The target is the LytR cell envelope-related transcriptional attenuator from Kribbella.

Target sequence: MPSSAPASEPTPTTAPSTGASIPPSERPAVEMYNNTSRKGLAEDVSIRARQAGWTVAGADNWHGKIVGSTVYYPPGMQSEAAQLAKDIAISRTKDALANMKKDRLTVILTTDYAG

Starting minibinder: MKLSKKEIKRRMRRNLRKSRRTLRRVKRYVKKIKDKEDLEDFEDEYEWNKGLVEMAEKAAKDEKNITFPALEEAMVLNKTARKLLRKVKRKLKQ

Predicted structure:
Amino acid sequence: MPSSAPASEPTPTTAPSTGASIPPSERPAVEMYNNTSRKGLAEDVSIRARQAGWTVAGADNWHGKIVGSTVYYPPGMQSEAAQLAKDIAISRTKDALANMKKDRLTVILTTDYAG
Amino acid sequence: MKLSKKEIKRRMRRNLRKSRRTLRRVKRYVKKIKDKEDLEDFEDEYEWNKGLVEMAEKAAKDEKNITFPALEEAMVLNKTARKLLRKVKRKLKQ
């Protein structure tokens, strides 16, 4: 004799202790710059960012001597920068530099990039 | 009055040349910064803006990139380099 009362599904009331993911529709665009001799690195990291739900508006090569791979953010986007940095395995986030676009995150990849 | 492509190219080159001259001065002042955090910040600013000038110089070698918007970008780079120079000089007076 089957007893088939549907169980009430418990509603989770406990929030995780970690921060919530920012919905992709609320995320700024990302520009990606390869400051290394590793060909295709910006494209590879862009694929990783897209798989994590980011829109990558551009990728290019860049020559300079930034000390380490960094996600740069304009005012008000620090939380988004922190999430992008985690998603693409970068530890540094910093305020956007002069001439970086104010409506997006800018990533510079240097030779220290391991991910 | 509409600028010719030849005039646009000439003004682009002038602005980019001035930007590099100004950024060389920036680099000399940045080397004098003693606070480690300030030094890192200004080195990043210098390197990023130098890289943008170099990208614009490379792009300008192709005639298809000789456009009025590209000239406007070169003018912004020049203005930004001058602002960075003033900022680093002000930091060194503090």

Every structure and every verdict on binding here comes from a prediction, with nothing measured in the lab.

## Variant 1: Trimming charge from helix 2

What does D44N+E47A+N49I do to the starting binder, our first baseline?

Result: The combination is computed to be unfavorable. In the baseline, binder D44 forms salt bridges with target R92 and K94, while binder E47 and N49 hydrogen-bond to the target's K65 backbone and N99, respectively. The changes remove the chemistry behind these links, a plausible cost, though the variant cannot be placed reliably on the target.

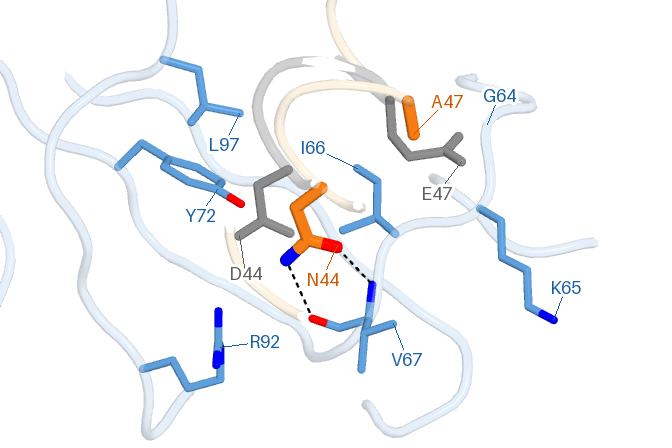
D44N and E47A near target K65, I66 and R92, with old side chains gray, new ones orange and target residues blue. Throughout, dashed lines are the polar contacts of just the one model drawn; the text goes by what most predictions agree on, which may be fewer bonds.

## Variant 2: Positions 41, 44 and 45

How does D41V+D44Q+E45K fare?

Result: It is computed to be strongly unfavorable, with no dependable binding geometry. The binder gives up acids that pair with target R92 and K94, and puts lysine where its E45 meets target L97 and the A98 backbone. A more positive helix probably suits this basic patch poorly.

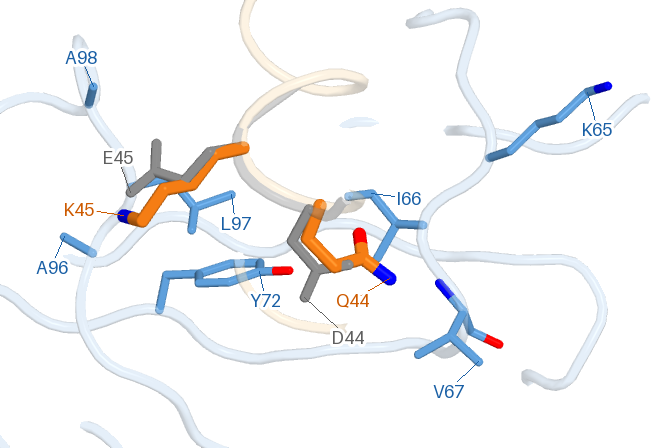
D44Q and E45K, overlaid on the baseline pose, near target I66, Y72, L97 and A98.

## Variant 3: Relocating acids

What if E40G+N49D+G51D moves negative charge along helix 2?

Result: The computed effect is very unfavorable. Binder E40 can no longer pair with target R92, and aspartates replace residues facing target N99, W62 and H63. Glycine may also loosen the helix, but the complex is too uncertain to identify a cause.

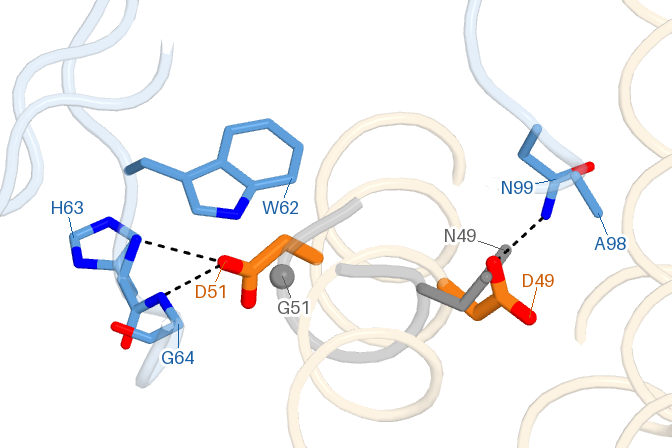
G51D and N49D beside target W62, H63, A98 and N99.

## Variant 4: Longer side chains and a hydroxyl

What comes of D44E+N49Q+V76S?

Result: This set is computed to be strongly favorable and becomes the baseline. Binder E44 keeps the salt bridges to target R92 and K94, and its extra carbon appears to let it pack against and hydrogen-bond to target Y72.

Binder position 49 switches its hydrogen bond from target N99 to the A98 backbone. On binder helix 3, S76 now bonds to target N99, which valine only grazed, although binder L52 loses its packing there. The richer polar network may explain the gain, but no single change can claim it.

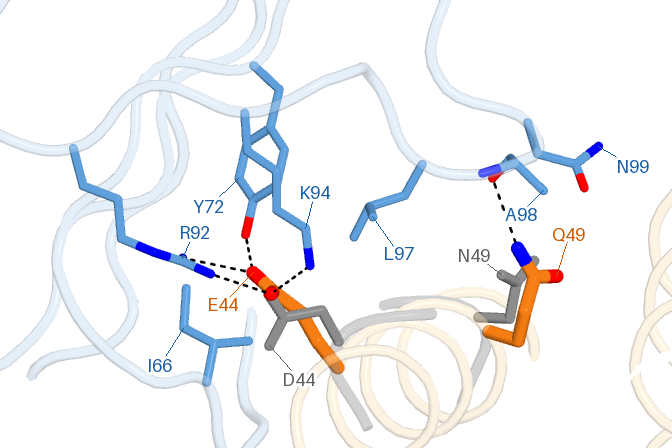
D44E and N49Q with target Y72, R92, K94, A98 and N99.

## Variant 5: A glycine and two bases

Where does E47G+G51R+L77K leave the new baseline?

Result: The baseline stays, as the variant is computed to be unfavorable. Binder R51 gains a salt bridge to target D60, a bond to the N61 backbone and packing against W62, while binder K77 remains peripheral. However, binder position 47 lets go of target K65, and binder T80 stops packing against target N99. Those losses, or a flexible glycine at 47, may outweigh the gains.

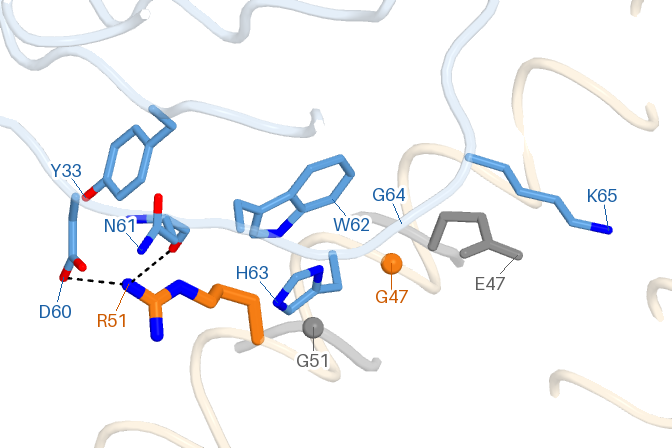
G51R and E47G among target D60, N61, W62 and K65.

## Variant 6: Hydrophobic groups at 44 and 52

How does the target receive E44M+E45D+L52F?

Result: The trio is computed to be highly unfavorable. Binder M44 still lies against target Y72 and K94, but lacks glutamate's hydrogen bond and salt bridges. Binder D45 keeps its bond to target A98, and binder F52 reaches target Y33 and W62. Meanwhile, the binder's W48, Q49 and S76 lose their bonds to the target's A98–N99 loop. Extra packing seems a poor trade for these polar links.

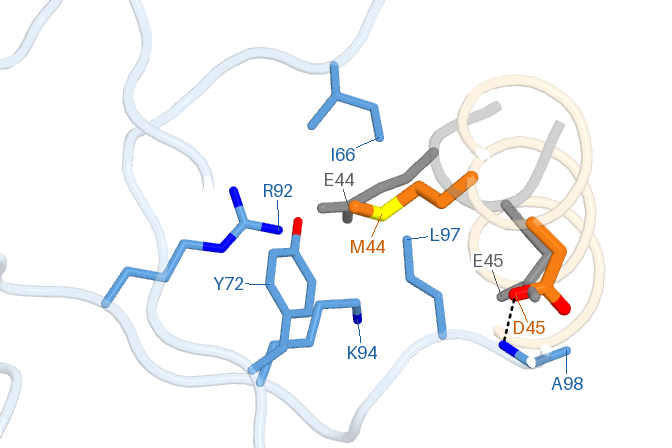
E44M and E45D near target Y72, R92, K94 and A98.

## Variant 7: The tryptophan and helix 3

What happens with W48Q+S76I+T80E?

Result: Computed binding shifts sharply in the unfavorable direction, and no trustworthy pose emerges. Binder W48 ordinarily nestles among target Y33, W62, L97, M100 and I108, a hydrophobic pocket that glutamine is unlikely to fill. The other changes replace binder hydroxyls that hydrogen-bond to target N99, so the blame may be shared.

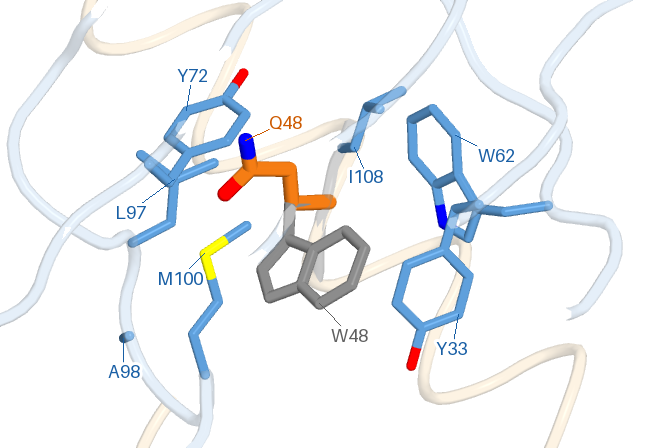
W48Q, superimposed on the baseline pose, amid target Y33, W62, L97, M100 and I108.

## Variant 8: A pair of leucines

What is the effect of E45L+W48L+S76N?

Result: It is computed to be strongly unfavorable, and the new contacts are uncertain. Leucine cannot reproduce the side-chain hydrogen bonds that binder E45 and W48 make to the target's A98 backbone, and it probably underfills the tryptophan pocket. Any effect of binder N76 is obscured.

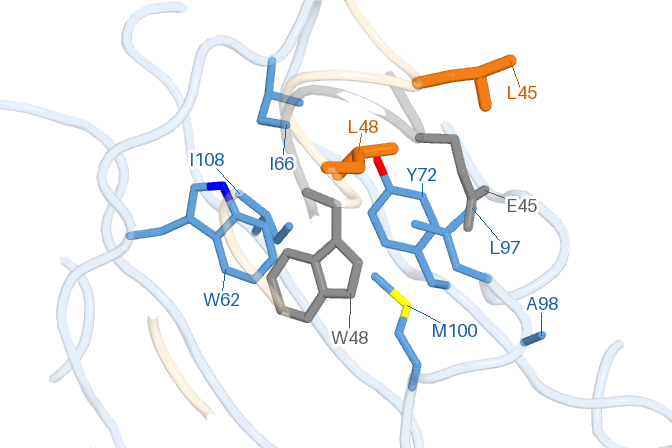
W48L and E45L with target W62, L97, A98 and M100.

## Variant 9: Proline, arginine and serine

Does E45P+L52R+T80S shift the prediction?

Result: The change is computed to be roughly neutral and is not kept. Binder P45 retains packing against target L97 without the bond to A98, binder S80 preserves threonine's contacts with target N99, and binder R52 only skims target W62. Elsewhere, new backbone hydrogen bonds may offset the lost salt bridge from binder D41 to target K94.

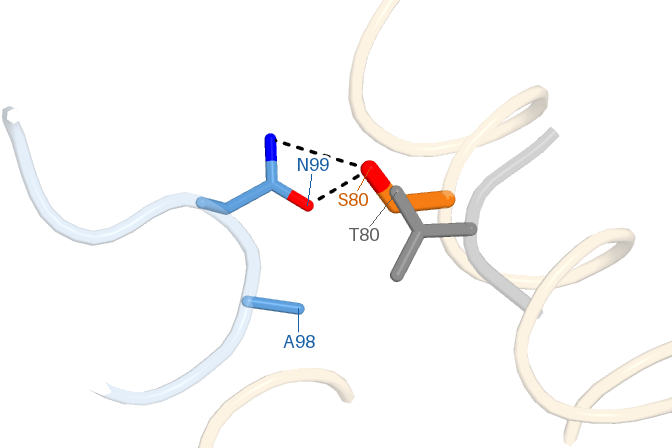
T80S beside target A98 and N99.

## Variant 10: Around the target's N99 loop

How does E45Q+Q49K+L77F compare?

Result: Predicted binding is essentially unchanged, so the baseline stands. Binder Q45 hardly reaches target L97, and binder K49 bonds to target N99 in place of A98. Binder F77 adds packing against that same asparagine, perhaps compensating. Glutamate at binder position 45 again looks replaceable in some settings.

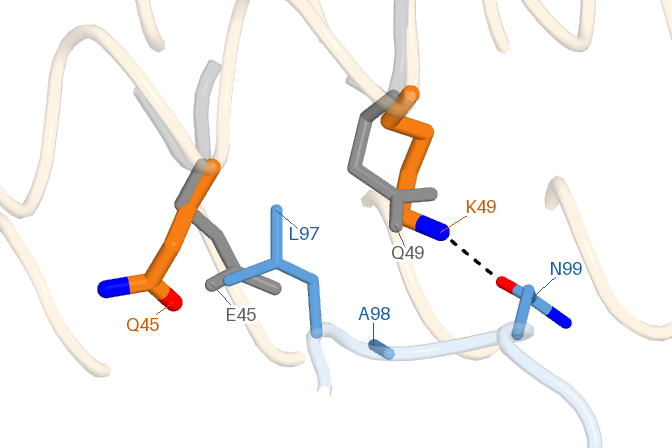
Q49K and E45Q along target L97, A98 and N99.

## Variant 11: A pair of tyrosines

What follows from E47Y+L52Q+M55Y?

Result: Together they are computed to be unfavorable. Binder Y47 rests against target G64 and K65 but lacks glutamate's bond to the K65 backbone. Binder Q52 finds no lasting partner, and binder Y55 exchanges methionine's packing on target W62 for a glancing touch of D60. Binder T80 also loses packing against target N99, so a looser fit is a likely cause.

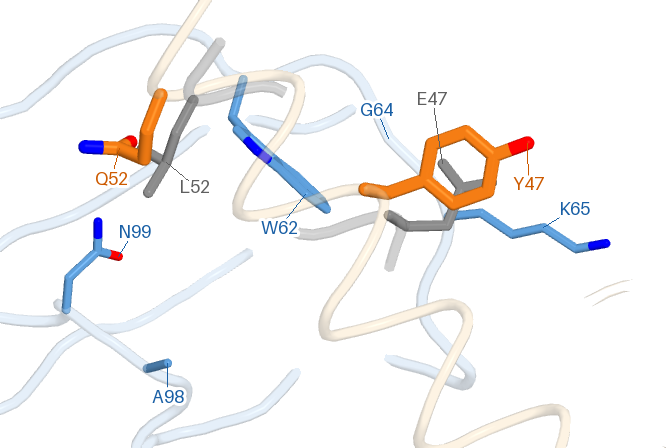
E47Y and L52Q near target W62, G64, K65 and N99.

## Variant 12: Methionine and aromatic rings

How does E44M+W48F+S76Y turn out?

Result: The outcome is computed to be very unfavorable, with no convincing placement of the binder. It loses the acid that pairs with target R92 and K94, the indole NH that can bond to target A98, and the small serine next to target N99. Any of these could matter.

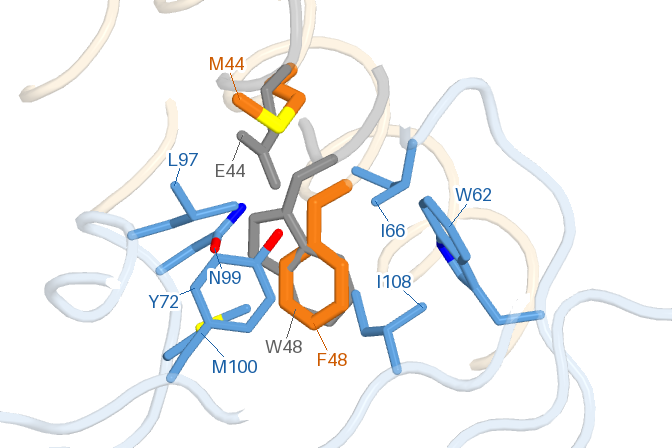
W48F and E44M with target W62, I66, Y72 and L97.

## Variant 13: Phenylalanine for glutamate

What does E45F+E47F+S76Q bring?

Result: A large unfavorable shift is computed. Binder F45 touches target A98, and binder F47 lies across target W62, G64 and K65, but neither ring can hydrogen-bond to the backbone as the glutamates do. Binder Q76 also loses serine's bond to target N99. These losses may add up to more than the packing repays.

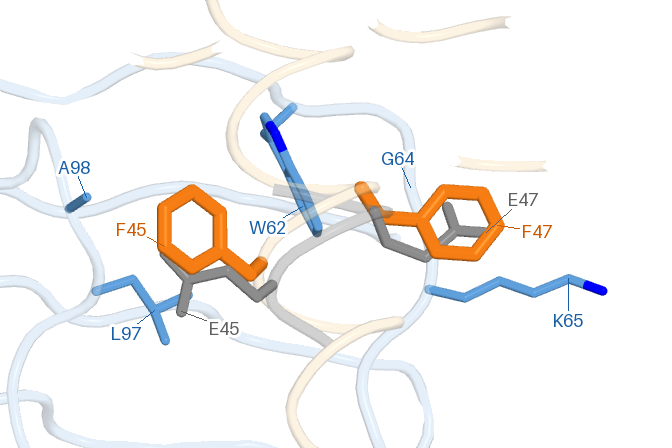
E47F and E45F against target W62, G64, K65 and A98.

## Variant 14: Reversing a charge

What if the binder carries D41Q+E44R+E45Y?

Result: That is computed to be heavily unfavorable. Acids disappear from helix 2, and arginine takes the position that pairs with target R92 and K94. Charge repulsion is a reasonable guess, though the modelled arrangement is too uncertain to show it.

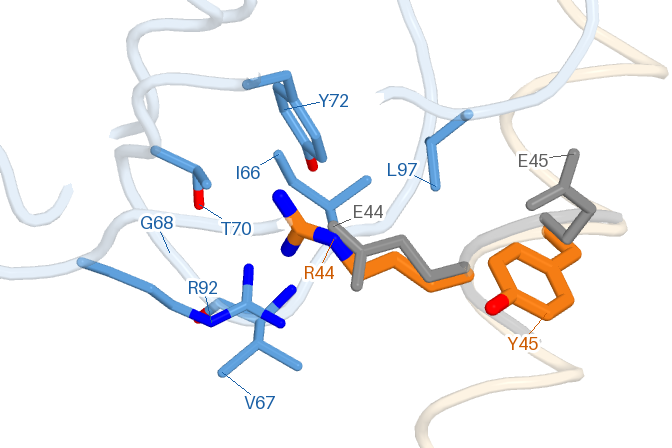
E44R and E45Y, laid over the baseline pose, near target I66, Y72, R92 and L97.

## Variant 15: Shorter side chains on helix 2

How does the interface respond to D41S+E45D+E47P?

Result: The response is computed to be strongly unfavorable. Binder S41 loses the salt bridge to target K94, and binder D45 scarcely meets target L97. Binder P47 touches target K65 without bonding to it, and binder Q49 loses its bond to target A98. Shorter reach and a proline-distorted helix could both contribute.

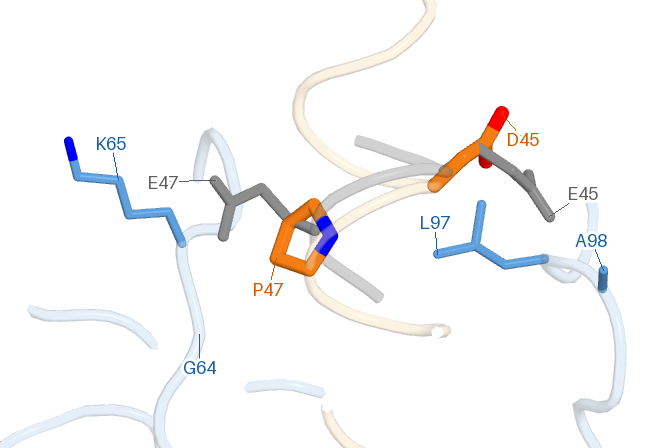
E47P and E45D beside target G64, K65, L97 and A98.

## Variant 16: Positions 51, 52 and 76

Where does G51E+L52V+S76Q land?

Result: It is computed to be highly unfavorable. Binder E51 gains packing against target W62, but binder V52 makes no stable contact, and Q76 again fails to bond to target N99. Binder E47 and Q49 also lose their bonds to the target backbone. Glutamine may simply be too long for position 76.

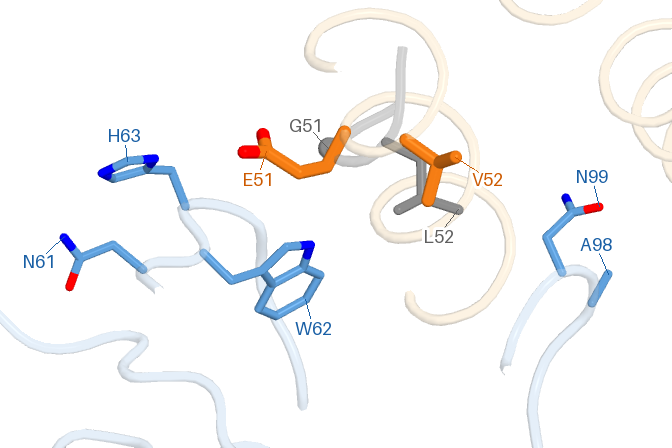
G51E and L52V near target W62, H63 and N99.

## Variant 17: Smaller relatives

What do the chemically conservative changes E44D+W48F+Q49N do?

Result: Their computed effect is very unfavorable. Binder F48 occupies the tryptophan pocket but cannot bond to target A98. Binder D44 packs against target I66 and L97 without glutamate's polar links. Binder N49 returns to target N99, while binder S76 loses its bond there. Side-chain reach and the indole NH appear to matter beyond broad chemical class.

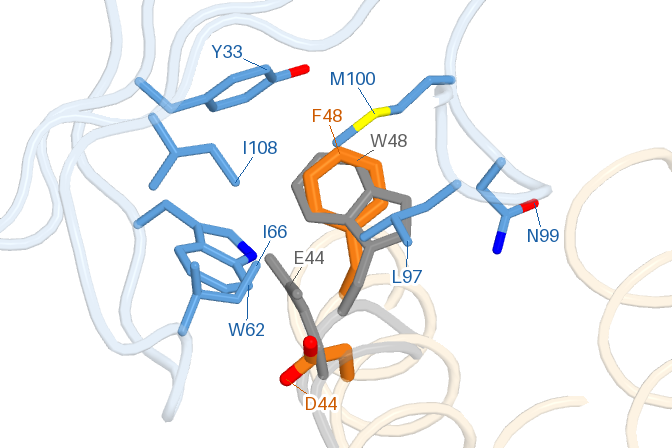
W48F and E44D among target Y33, W62, I66, L97 and M100.

## Variant 18: Tyrosine, lysine and asparagine

What is the verdict on E47Y+M55K+S76N?

Result: The variant is computed to be favorable and becomes the baseline. Binder Y47 trades a backbone hydrogen bond for packing across target W62, G64 and K65. Binder K55 forms a salt bridge with target D60 in place of packing on W62, and binder N76 keeps the bond to target N99. Binder E43 also gains a salt bridge to target K65.

E47Y and S76N each appear in an unfavorable variant above, so their company seems to matter. M55K is never tested alone, and the credit belongs to the set.

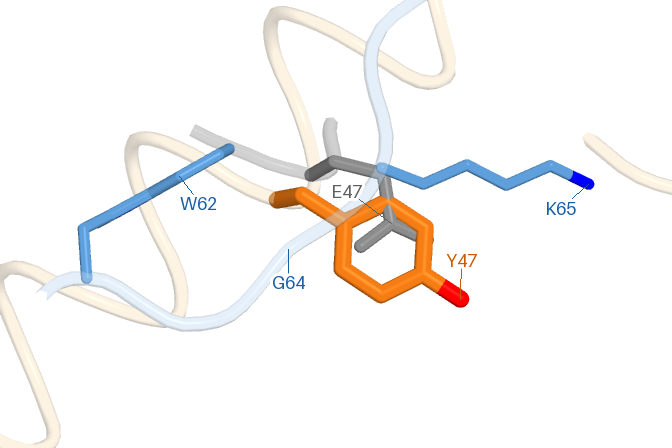
E47Y against target W62, G64 and K65.

## What this target wants

Variant 18 is the best design overall, with far better predicted binding than the start. It carries D44E+E47Y+N49Q+M55K+V76N, and its interface is modelled with confidence.

Final sequence: MKLSKKEIKRRMRRNLRKSRRTLRRVKRYVKKIKDKEDLEDFEEEYYWQKGLVEKAEKAAKDEKNITFPALEEAMNLNKTARKLLRKVKRKLKQ

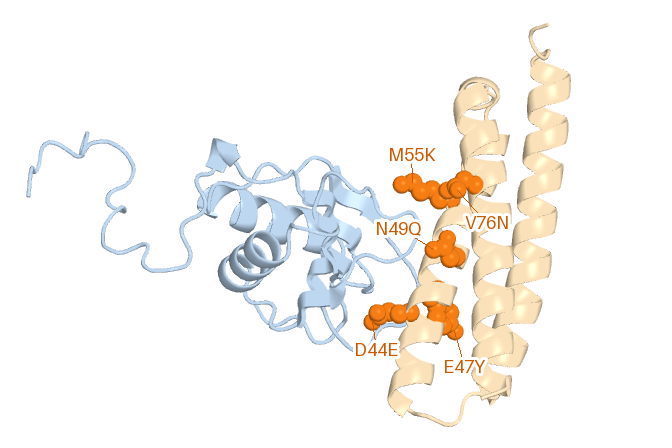
The final complex, with the target pale blue, the binder pale orange and side chains that differ from the start as orange spheres.

The predictions favor a binder anchored by W48, which fills the pocket of target Y33, W62, L97, M100 and I108 and bonds to the A98 backbone. They also favor acids at binder positions 41 and 44 facing target K94, with glutamate at 44 to reach target Y72.

Around that core, the preferred binder offers hydrogen bonds to the target's A98–N99 loop: glutamine at 49, serine or asparagine at 76, and a small hydroxyl at 80. Binder Y47 over target W62, G64 and K65 is favored in combination with N76 and with K55, which faces target D60. Binder positions 45, 52 and 77 allow some variation.

The predictions argue against replacing binder W48, removing the acids at 41 and 44, or putting a long or bulky side chain at 76. Every variant that replaces binder G51 with a charged residue also fares worse. These lessons come from grouped changes, but they share a caution: avoid buying extra packing at the expense of the polar network around the tryptophan.